The site considered here poses a mixed chemical problem: a binder must cover hydrophobic side chains while finding partners for the acidic and basic groups among them. The target is a portion of the alkaline phosphatase synthesis transcriptional regulatory protein SphR, from the Terrabacteria group, and the binder is an antibody Fv. All structures and effects described are computed from models of the interface, not measured.

Target sequence: MAIRDGKTVDLTAKEYDLIELLMRNPRRVYSRENLMNVVWGYAYAGDYRTVDVHIRRLREKLEKNPAEPEYIMTKWGVGYYFKG

Starting design: VH: DVQLQESGPSLVKPSQTLSLTCSVTGDSVDSRLWSWIRKFPGNRLEYMGYVYRGIFTNYNPSLKSRISITRDTSKNQYYLDLNSVTTEDTATYYCANVSGEYWGQGTLVTVSA VL: DIVLTQSPATLSVTPGNSVSLSCRASQSVLLSLHWYQQKSHESPRLLIKYASTLESGIPSRFRGRGRGTRFRLSINSVETEDFGMYFCQQNRGGRYTFGGGTKLEIK

In silico complex, binder last:
Amino acid sequence: MAIRDGKTVDLTAKEYDLIELLMRNPRRVYSRENLMNVVWGYAYAGDYRTVDVHIRRLREKLEKNPAEPEYIMTKWGVGYYFKG
Amino acid sequence: DVQLQESGPSLVKPSQTLSLTCSVTGDSVDSRLWSWIRKFPGNRLEYMGYVYRGIFTNYNPSLKSRISITRDTSKNQYYLDLNSVTTEDTATYYCANVSGEYWGQGTLVTVSA
Amino acid sequence: DIVLTQSPATLSVTPGNSVSLSCRASQSVLLSLHWYQQKSHESPRLLIKYASTLESGIPSRFRGRGRGTRFRLSINSVETEDFGMYFCQQNRGGRYTFGGGTKLEIK
Repeated sequence: MAIRDGKTVDLTAKEYDLIELLMRNPRRVYSRENLMNVVWGYAYAGDYRTVDVHIRRLREKLEKNPAEPEYIMTKWGVGYYFKG
Repeated sequence: DVQLQESGPSLVKPSQTLSLTCSVTGDSVDSRLWSWIRKFPGNRLEYMGYVYRGIFTNYNPSLKSRISITRDTSKNQYYLDLNSVTTEDTATYYCANVSGEYWGQGTLVTVSA
Repeated sequence: DIVLTQSPATLSVTPGNSVSLSCRASQSVLLSLHWYQQKSHESPRLLIKYASTLESGIPSRFRGRGRGTRFRLSINSVETEDFGMYFCQQNRGGRYTFGGGTKLEIK
């Protein structure tokens, strides 16, 4: 259960695991493979685009402007990080 | 080197608010997720919640109606407020970063009439 | 909430011998399980993060393994400084819980 600017934000368990992993290690870039392994587990059943979908959902829920994120960032060709 | 130190009362009466301060040195209070954890008599640990700047908090649902964790960038401190305490809130309270690398020394708070 | 059950509750060992401590989760926590040591009159000390990653400054005699619901902390050739409490902790889904602890004591 998360609160943003004093309001409850409804995150799924996967969304929570993803954002906390990023926030715990600010500026560290995680590949989609790294994020899949930690958040979804090492199971080859999933498409790495699952990570991209969850990042988009997190931005929609947590960023003031999801199209111009302040915190949940992409490092193109590498992965995702929390700007901090 | 990052150091955390708890401060606040050691004795609080039932129904009052327990207020603790964690002073952070060696790092900015805005650079990490900062948490409160308590240890009850009998060695049971309970995670209370954490704060990230003025943006994001995560509270243990069992405490959500009573807990507030806030921070003050200018003093480089963060705080625990636990409302309506009972004797069951008697515990040693720790401040720590969420990842667990840094912990304060702990402060025993007794709730007693 | 996810319940973490640690066993045994107390483990007596002669220094120099090796031990293994168990932590079982009521549902999968994937790799989001961490191990702490707490000696008498001290604050908790992080040993292992994410099931198997040794924290900086922790002796290599400590080893974590497991995933999902079953986790173990191994201490190879226990030293006198290792006696104390050991706790597992998980953070899956943003819901932080601790196990009840295992006391490691001198035999």

Numbering is sequential along each chain. Antibody residues are marked heavy or light, and all others belong to the target. Initially, heavy Leu33, Tyr52 and Phe56 gather around Met23, while heavy Tyr50, heavy Asn58 and light Tyr96 hydrogen-bond to Glu20. Light Arg92 forms a salt bridge with Asp17. Each mutant carries one replacement and is compared with the working design, the best obtained up to that point.

Heavy Leu33→Ile, in CDR-H1, is predicted to be harmless but brings no advantage. Both isomers rest against Met23, suggesting that this hydrophobic contact tolerates a shift in branching. Leucine stays.

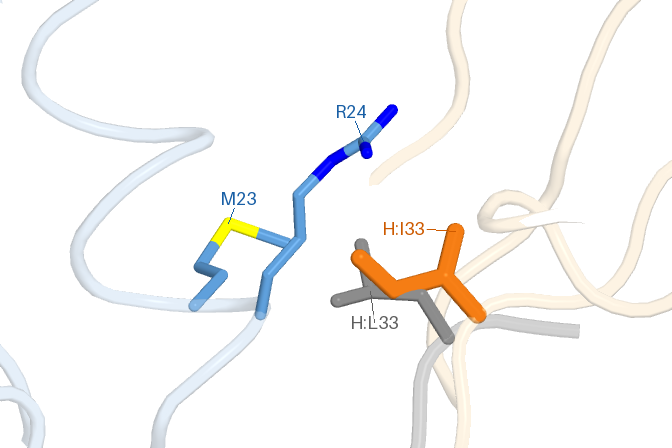
Heavy Leu33→Ile beside Met23 and Arg24, with the old side chain in gray, the new one in orange and target residues in blue. These views use one predicted model apiece and draw its polar contacts as dashes; the description keeps to bonds found in a majority of the models.

Light Leu30→Glu, in CDR-L1, leaves predicted affinity about the same. Leucine lies against Trp40 and Gly41, whereas glutamate keeps only the Gly41 contact. A new hydrogen bond from light Arg92 to the Val39 backbone may compensate. The replacement is not kept.

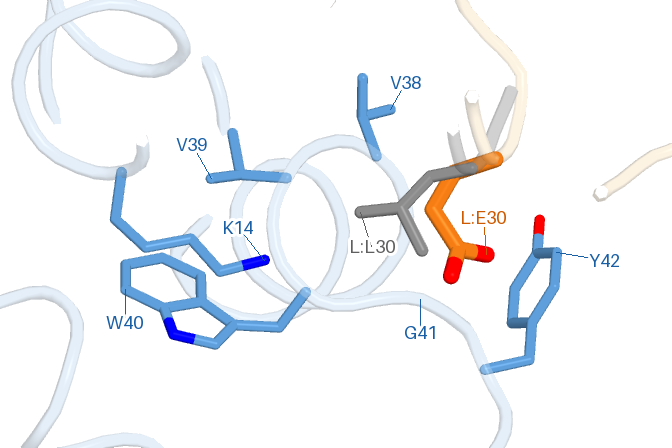
Light Leu30→Glu with Lys14 and the stretch from Val38 to Tyr42.

Light Gly94→Pro, in CDR-L3, gives a large predicted loss. Glycine only grazes Tyr16, Asp17 and Glu20, and the mutant cannot be placed on the target with confidence. Proline may crowd the site or restrict the loop's backbone, but there are no reliable contacts to test this against. Glycine is retained.

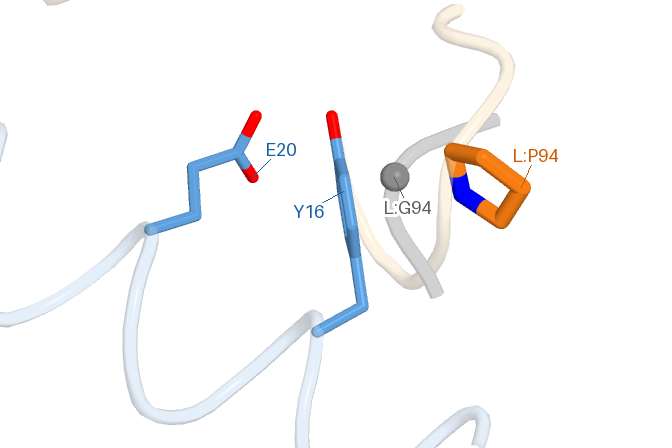
Light Gly94→Pro near Tyr16 and Glu20.

Heavy Val98→Ser, in CDR-H3, is predicted to be neutral. Valine makes marginal contact with Arg24, and the serine hydrogen-bonds to it through the antibody backbone. That bond yields no evident benefit, and the working design is unchanged.

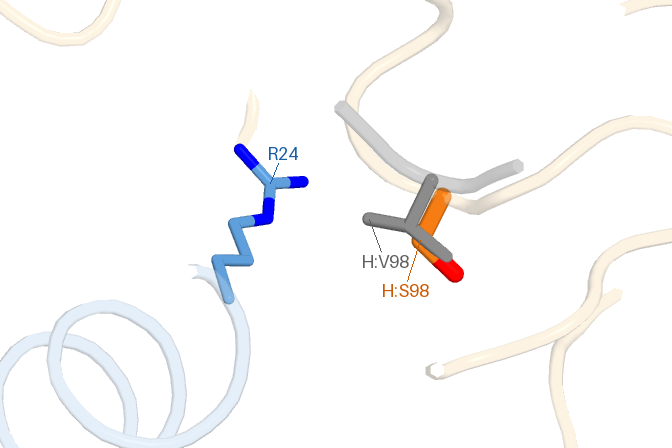
Heavy Val98→Ser beside Arg24.

With light Asn91→Val, in CDR-L3, predicted affinity decreases. Asparagine sits at the fringe of Asp17, Glu20 and Arg24, while valine brushes only the two acids. Light Tyr96 loses its hydrogen bond to Arg24, and heavy Tyr50 no longer packs against Glu20. A branched, nonpolar group probably fits poorly in this charged network, and it is discarded.

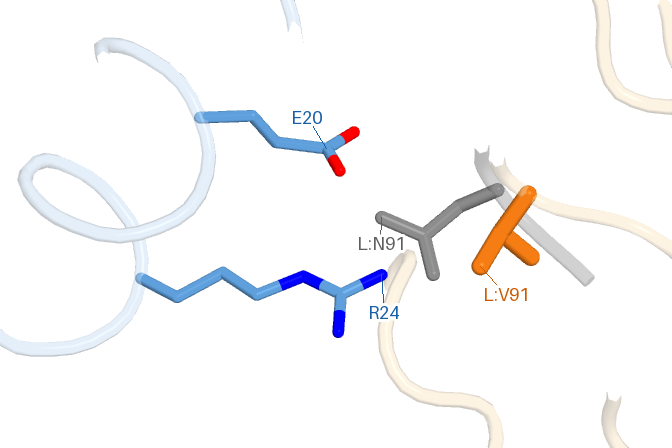
Light Asn91→Val with Glu20 and Arg24.

Heavy Asn58→Ser, in CDR-H2, produces neither a predicted gain nor a loss. The shorter side chain gives up hydrogen bonds to Tyr16 and Glu20, keeping only faint contact with Met1 and Tyr16. Light Arg92 meanwhile packs against Asp17 and bonds to the Val39 backbone, possibly offsetting the deficit. Asparagine remains.

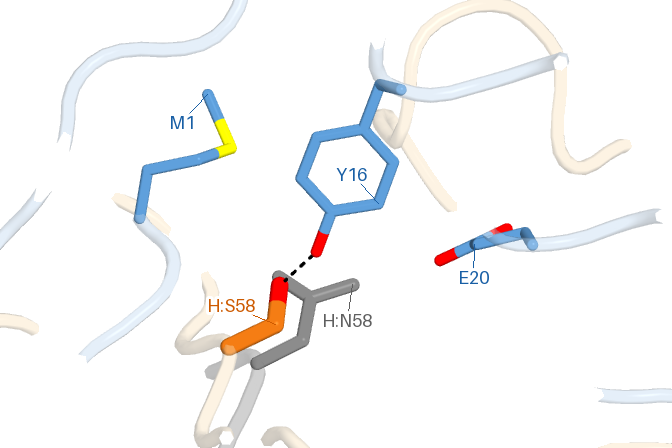
Heavy Asn58→Ser among Met1, Tyr16 and Glu20.

The light Leu30→Tyr mutant is expected to bind about as well as the working design. The residue leaves Trp40 and Gly41 to lie against Lys14 and hydrogen-bond with it, while light Arg92 loses its salt bridge to Asp17. The exchange appears to balance out and is not adopted.

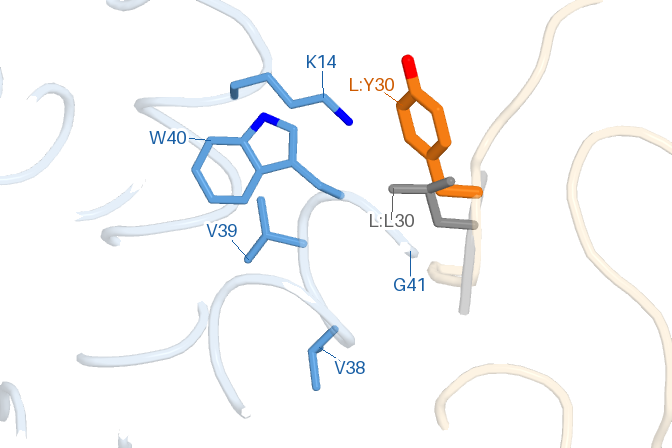
Light Leu30→Tyr with Lys14 and the stretch from Val38 to Gly41.

Heavy Val98→His makes little difference to predicted affinity. In place of valine's slight contact with Arg24, histidine hydrogen-bonds to Glu20, and heavy Ser99 settles against Arg24. However, heavy Tyr50 loses both its bond and its packing with Glu20, and heavy Tyr52 loses Met23. Glu20 seems merely to swap partners, and valine stays.

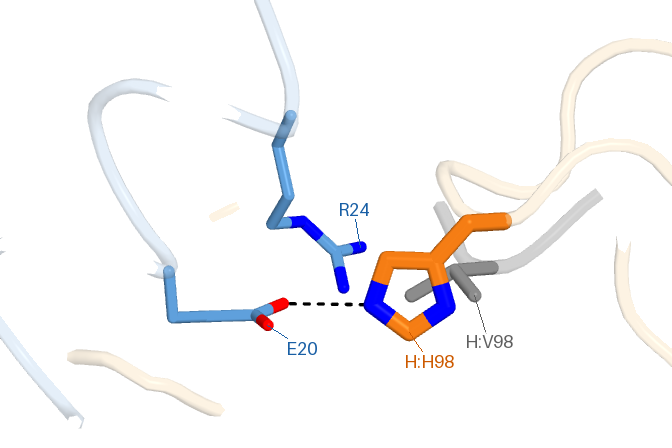
Heavy Val98→His with Glu20 and Arg24.

Heavy Ser99→Ala, in CDR-H3, is predicted to be harmless. Either residue makes only glancing contact with Arg24, so the serine hydroxyl probably contributes little. The starting sequence remains the working design.

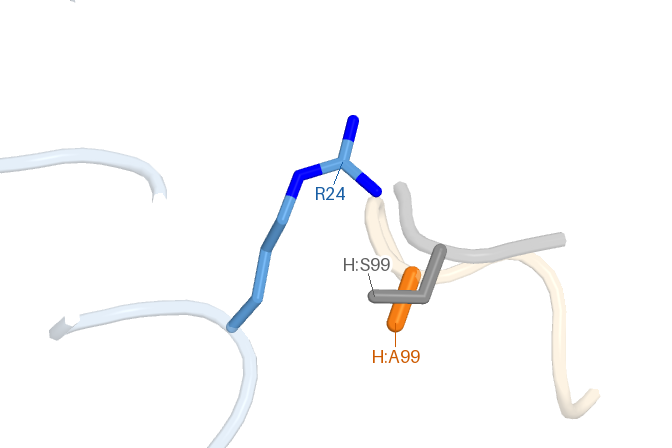
Heavy Ser99→Ala beside Arg24.

The light Gly94→Leu mutant is expected to be a much weaker binder and is set aside. Glycine's faint contacts with Tyr16, Asp17 and Glu20 give way to a model with no dependable binding orientation. Since leucine restricts the backbone less than proline does, the position may lack room for a side chain or need a conformation peculiar to glycine.

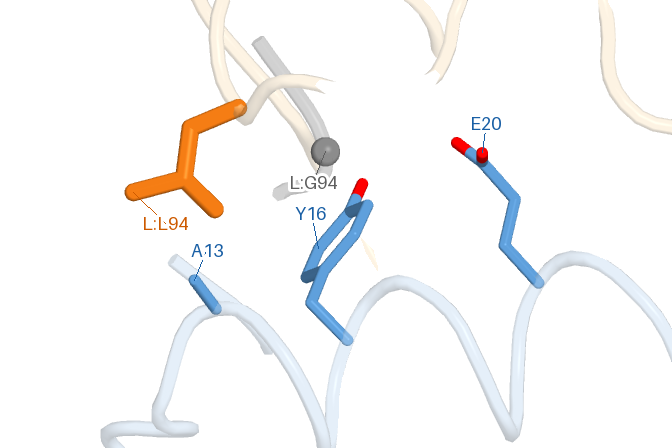
Light Gly94→Leu near Ala13, Tyr16 and Glu20.

Light Gly94→Arg is predicted to be harmful. Arginine packs against Tyr16, which glycine only skims, and heavy Ser99 gains a bond to the Arg24 backbone. Yet heavy Asn58 stops packing on Tyr16, and the backbone of light Gly93 loses its hydrogen bond to Asp17. Even a flexible side chain apparently disturbs the loop's fit, so glycine is kept.

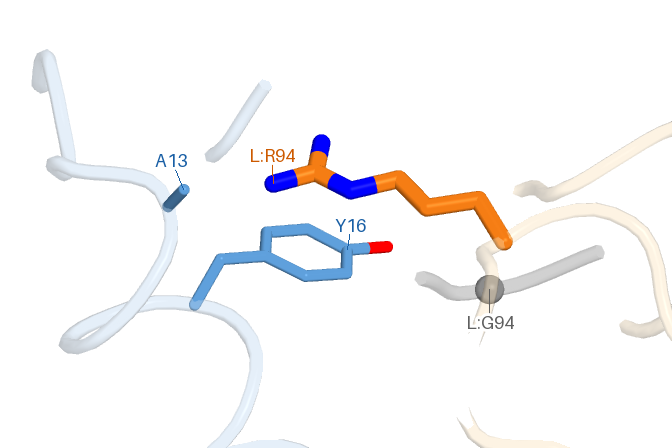
Light Gly94→Arg near Ala13 and Tyr16, with the old binder laid onto the new pose.

Heavy Ser99→Asp brings a predicted gain. Where serine scarcely reaches Arg24, aspartate packs against it and forms a salt bridge, although heavy Tyr52 loses contact with Met23. Because alanine here is neutral, the benefit probably comes from pairing opposite charges rather than from removing the hydroxyl. This mutant becomes the working design.

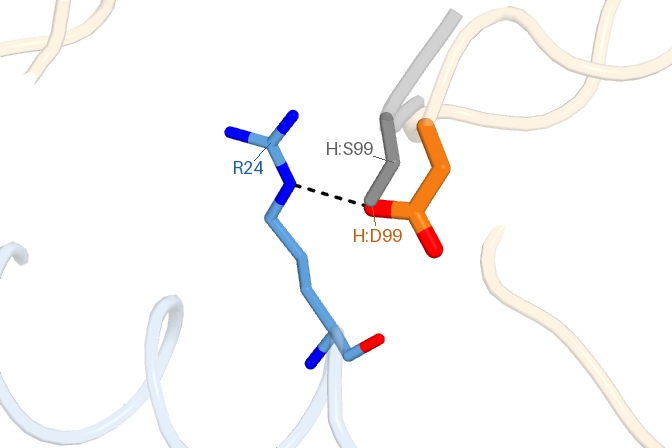
Heavy Ser99→Asp beside Arg24.

With light Asn91→Gln, predicted affinity increases. One methylene longer than asparagine, glutamine turns a marginal contact with Arg24 into a hydrogen bond. Heavy Leu33 now packs against Arg24, heavy Tyr52 regains Met23, and light Arg92 packs against Asp17. Heavy Asp99 loses its packing on Arg24 but keeps the salt bridge. Taken with the valine result, this suggests a need for both polarity and reach. Glutamine is carried forward alongside heavy Asp99.

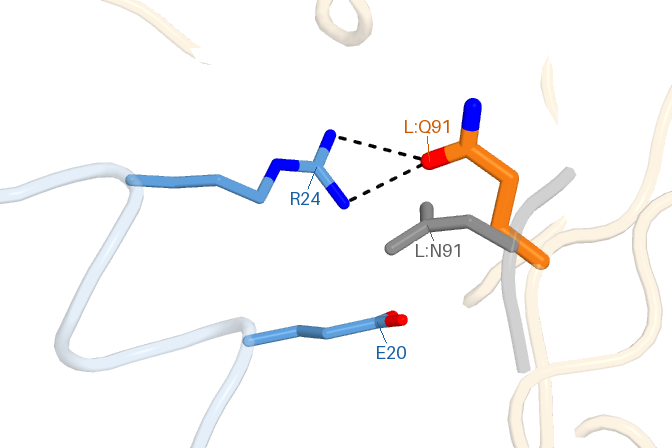
Light Asn91→Gln with Glu20 and Arg24.

The heavy Thr57→Lys mutant, altered in CDR-H2, is expected to be a stronger binder. Threonine and lysine make the same backbone-to-backbone hydrogen bond with Ile3, in a target strand, so the contacts do not explain the improvement. Lysine joins the working design.

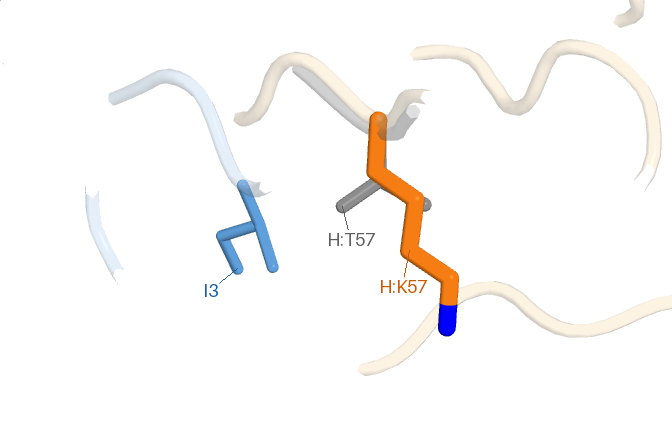
Heavy Thr57→Lys beside Ile3.

Heavy Tyr52→Leu, also in CDR-H2, lowers predicted affinity sharply. Leucine still packs against Met23 and Phe82, but heavy Ile55 loses Tyr71, heavy Phe56 loses Leu11, and heavy Asn58 loses its bond to Glu20. New hydrogen bonds from heavy Tyr50 and Asn58 to Tyr16, and from heavy Arg53 to the Gly84 backbone, do not make up the difference. The aromatic ring may help seat the whole loop, and tyrosine is retained.

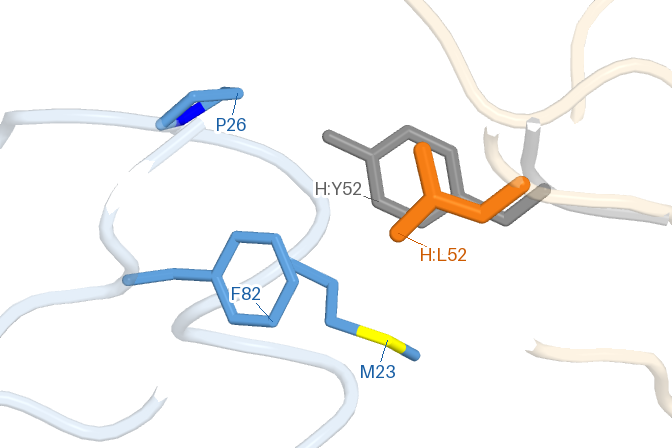
Heavy Tyr52→Leu with Met23, Pro26 and Phe82.

Light Leu30→Ala results in a large predicted loss and is not kept. Packing against Trp40 and Gly41 dwindles to faint contact along Val38 to Gly41. Heavy Asn58 loses its bond to Glu20, and light Arg92 its bond to the Val39 backbone, despite new packing of light Leu31 on Tyr42, light Tyr50 on Val38 and heavy Asp99 on Arg24. Glutamate and tyrosine are tolerated here, albeit in the starting design, so reaching the target surface may matter more than side-chain type.

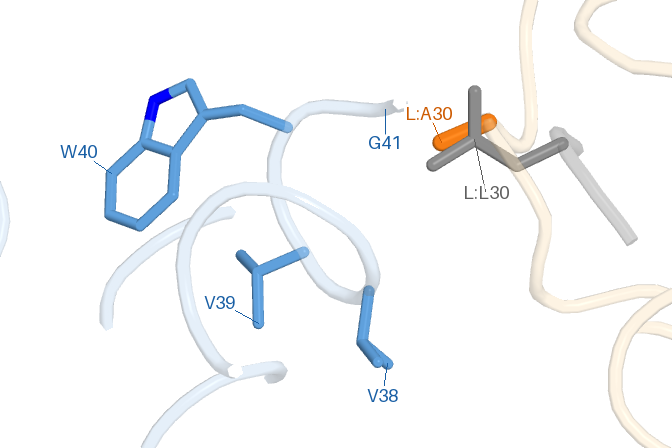
Light Leu30→Ala with Val38, Val39, Trp40 and Gly41.

The best design overall combines heavy Ser99→Asp, light Asn91→Gln and heavy Thr57→Lys. It is expected to be a much stronger binder than the starting design, and its interface is modelled with confidence.

Final design: VH: DVQLQESGPSLVKPSQTLSLTCSVTGDSVDSRLWSWIRKFPGNRLEYMGYVYRGIFKNYNPSLKSRISITRDTSKNQYYLDLNSVTTEDTATYYCANVDGEYWGQGTLVTVSA VL: DIVLTQSPATLSVTPGNSVSLSCRASQSVLLSLHWYQQKSHESPRLLIKYASTLESGIPSRFRGRGRGTRFRLSINSVETEDFGMYFCQQQRGGRYTFGGGTKLEIK

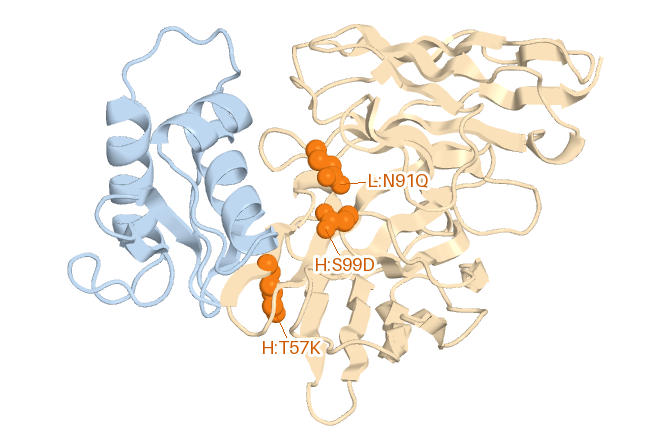
The whole final complex, with the target in pale blue, the binder in pale orange and side chains that differ from the start as orange spheres.

For this target, the predictions favor complementary partners along the charged helix: an acid at heavy 99 and a long, polar amide at light 91 for Arg24, with heavy Tyr50, heavy Asn58 and light Tyr96 bonding to Glu20, and light Arg92 pairing with Asp17. Around Met23 they favor an aromatic ring at heavy 52, accompanied by leucine or isoleucine at heavy 33 and by heavy Ile55 and Phe56 on the adjoining hydrophobic surface. Heavy Lys57 and Tyr59 make backbone bonds to the target's N-terminal segment, though the preference for lysine is unexplained.

The models also favor glycine at light 94 and a sizeable side chain at light 30, while heavy 58 and 98 tolerate the alternatives tried. They disfavor proline, leucine or arginine at light 94, valine at light 91, leucine at heavy 52 and alanine at light 30, and they give little reward to a new hydrogen bond that displaces existing contacts.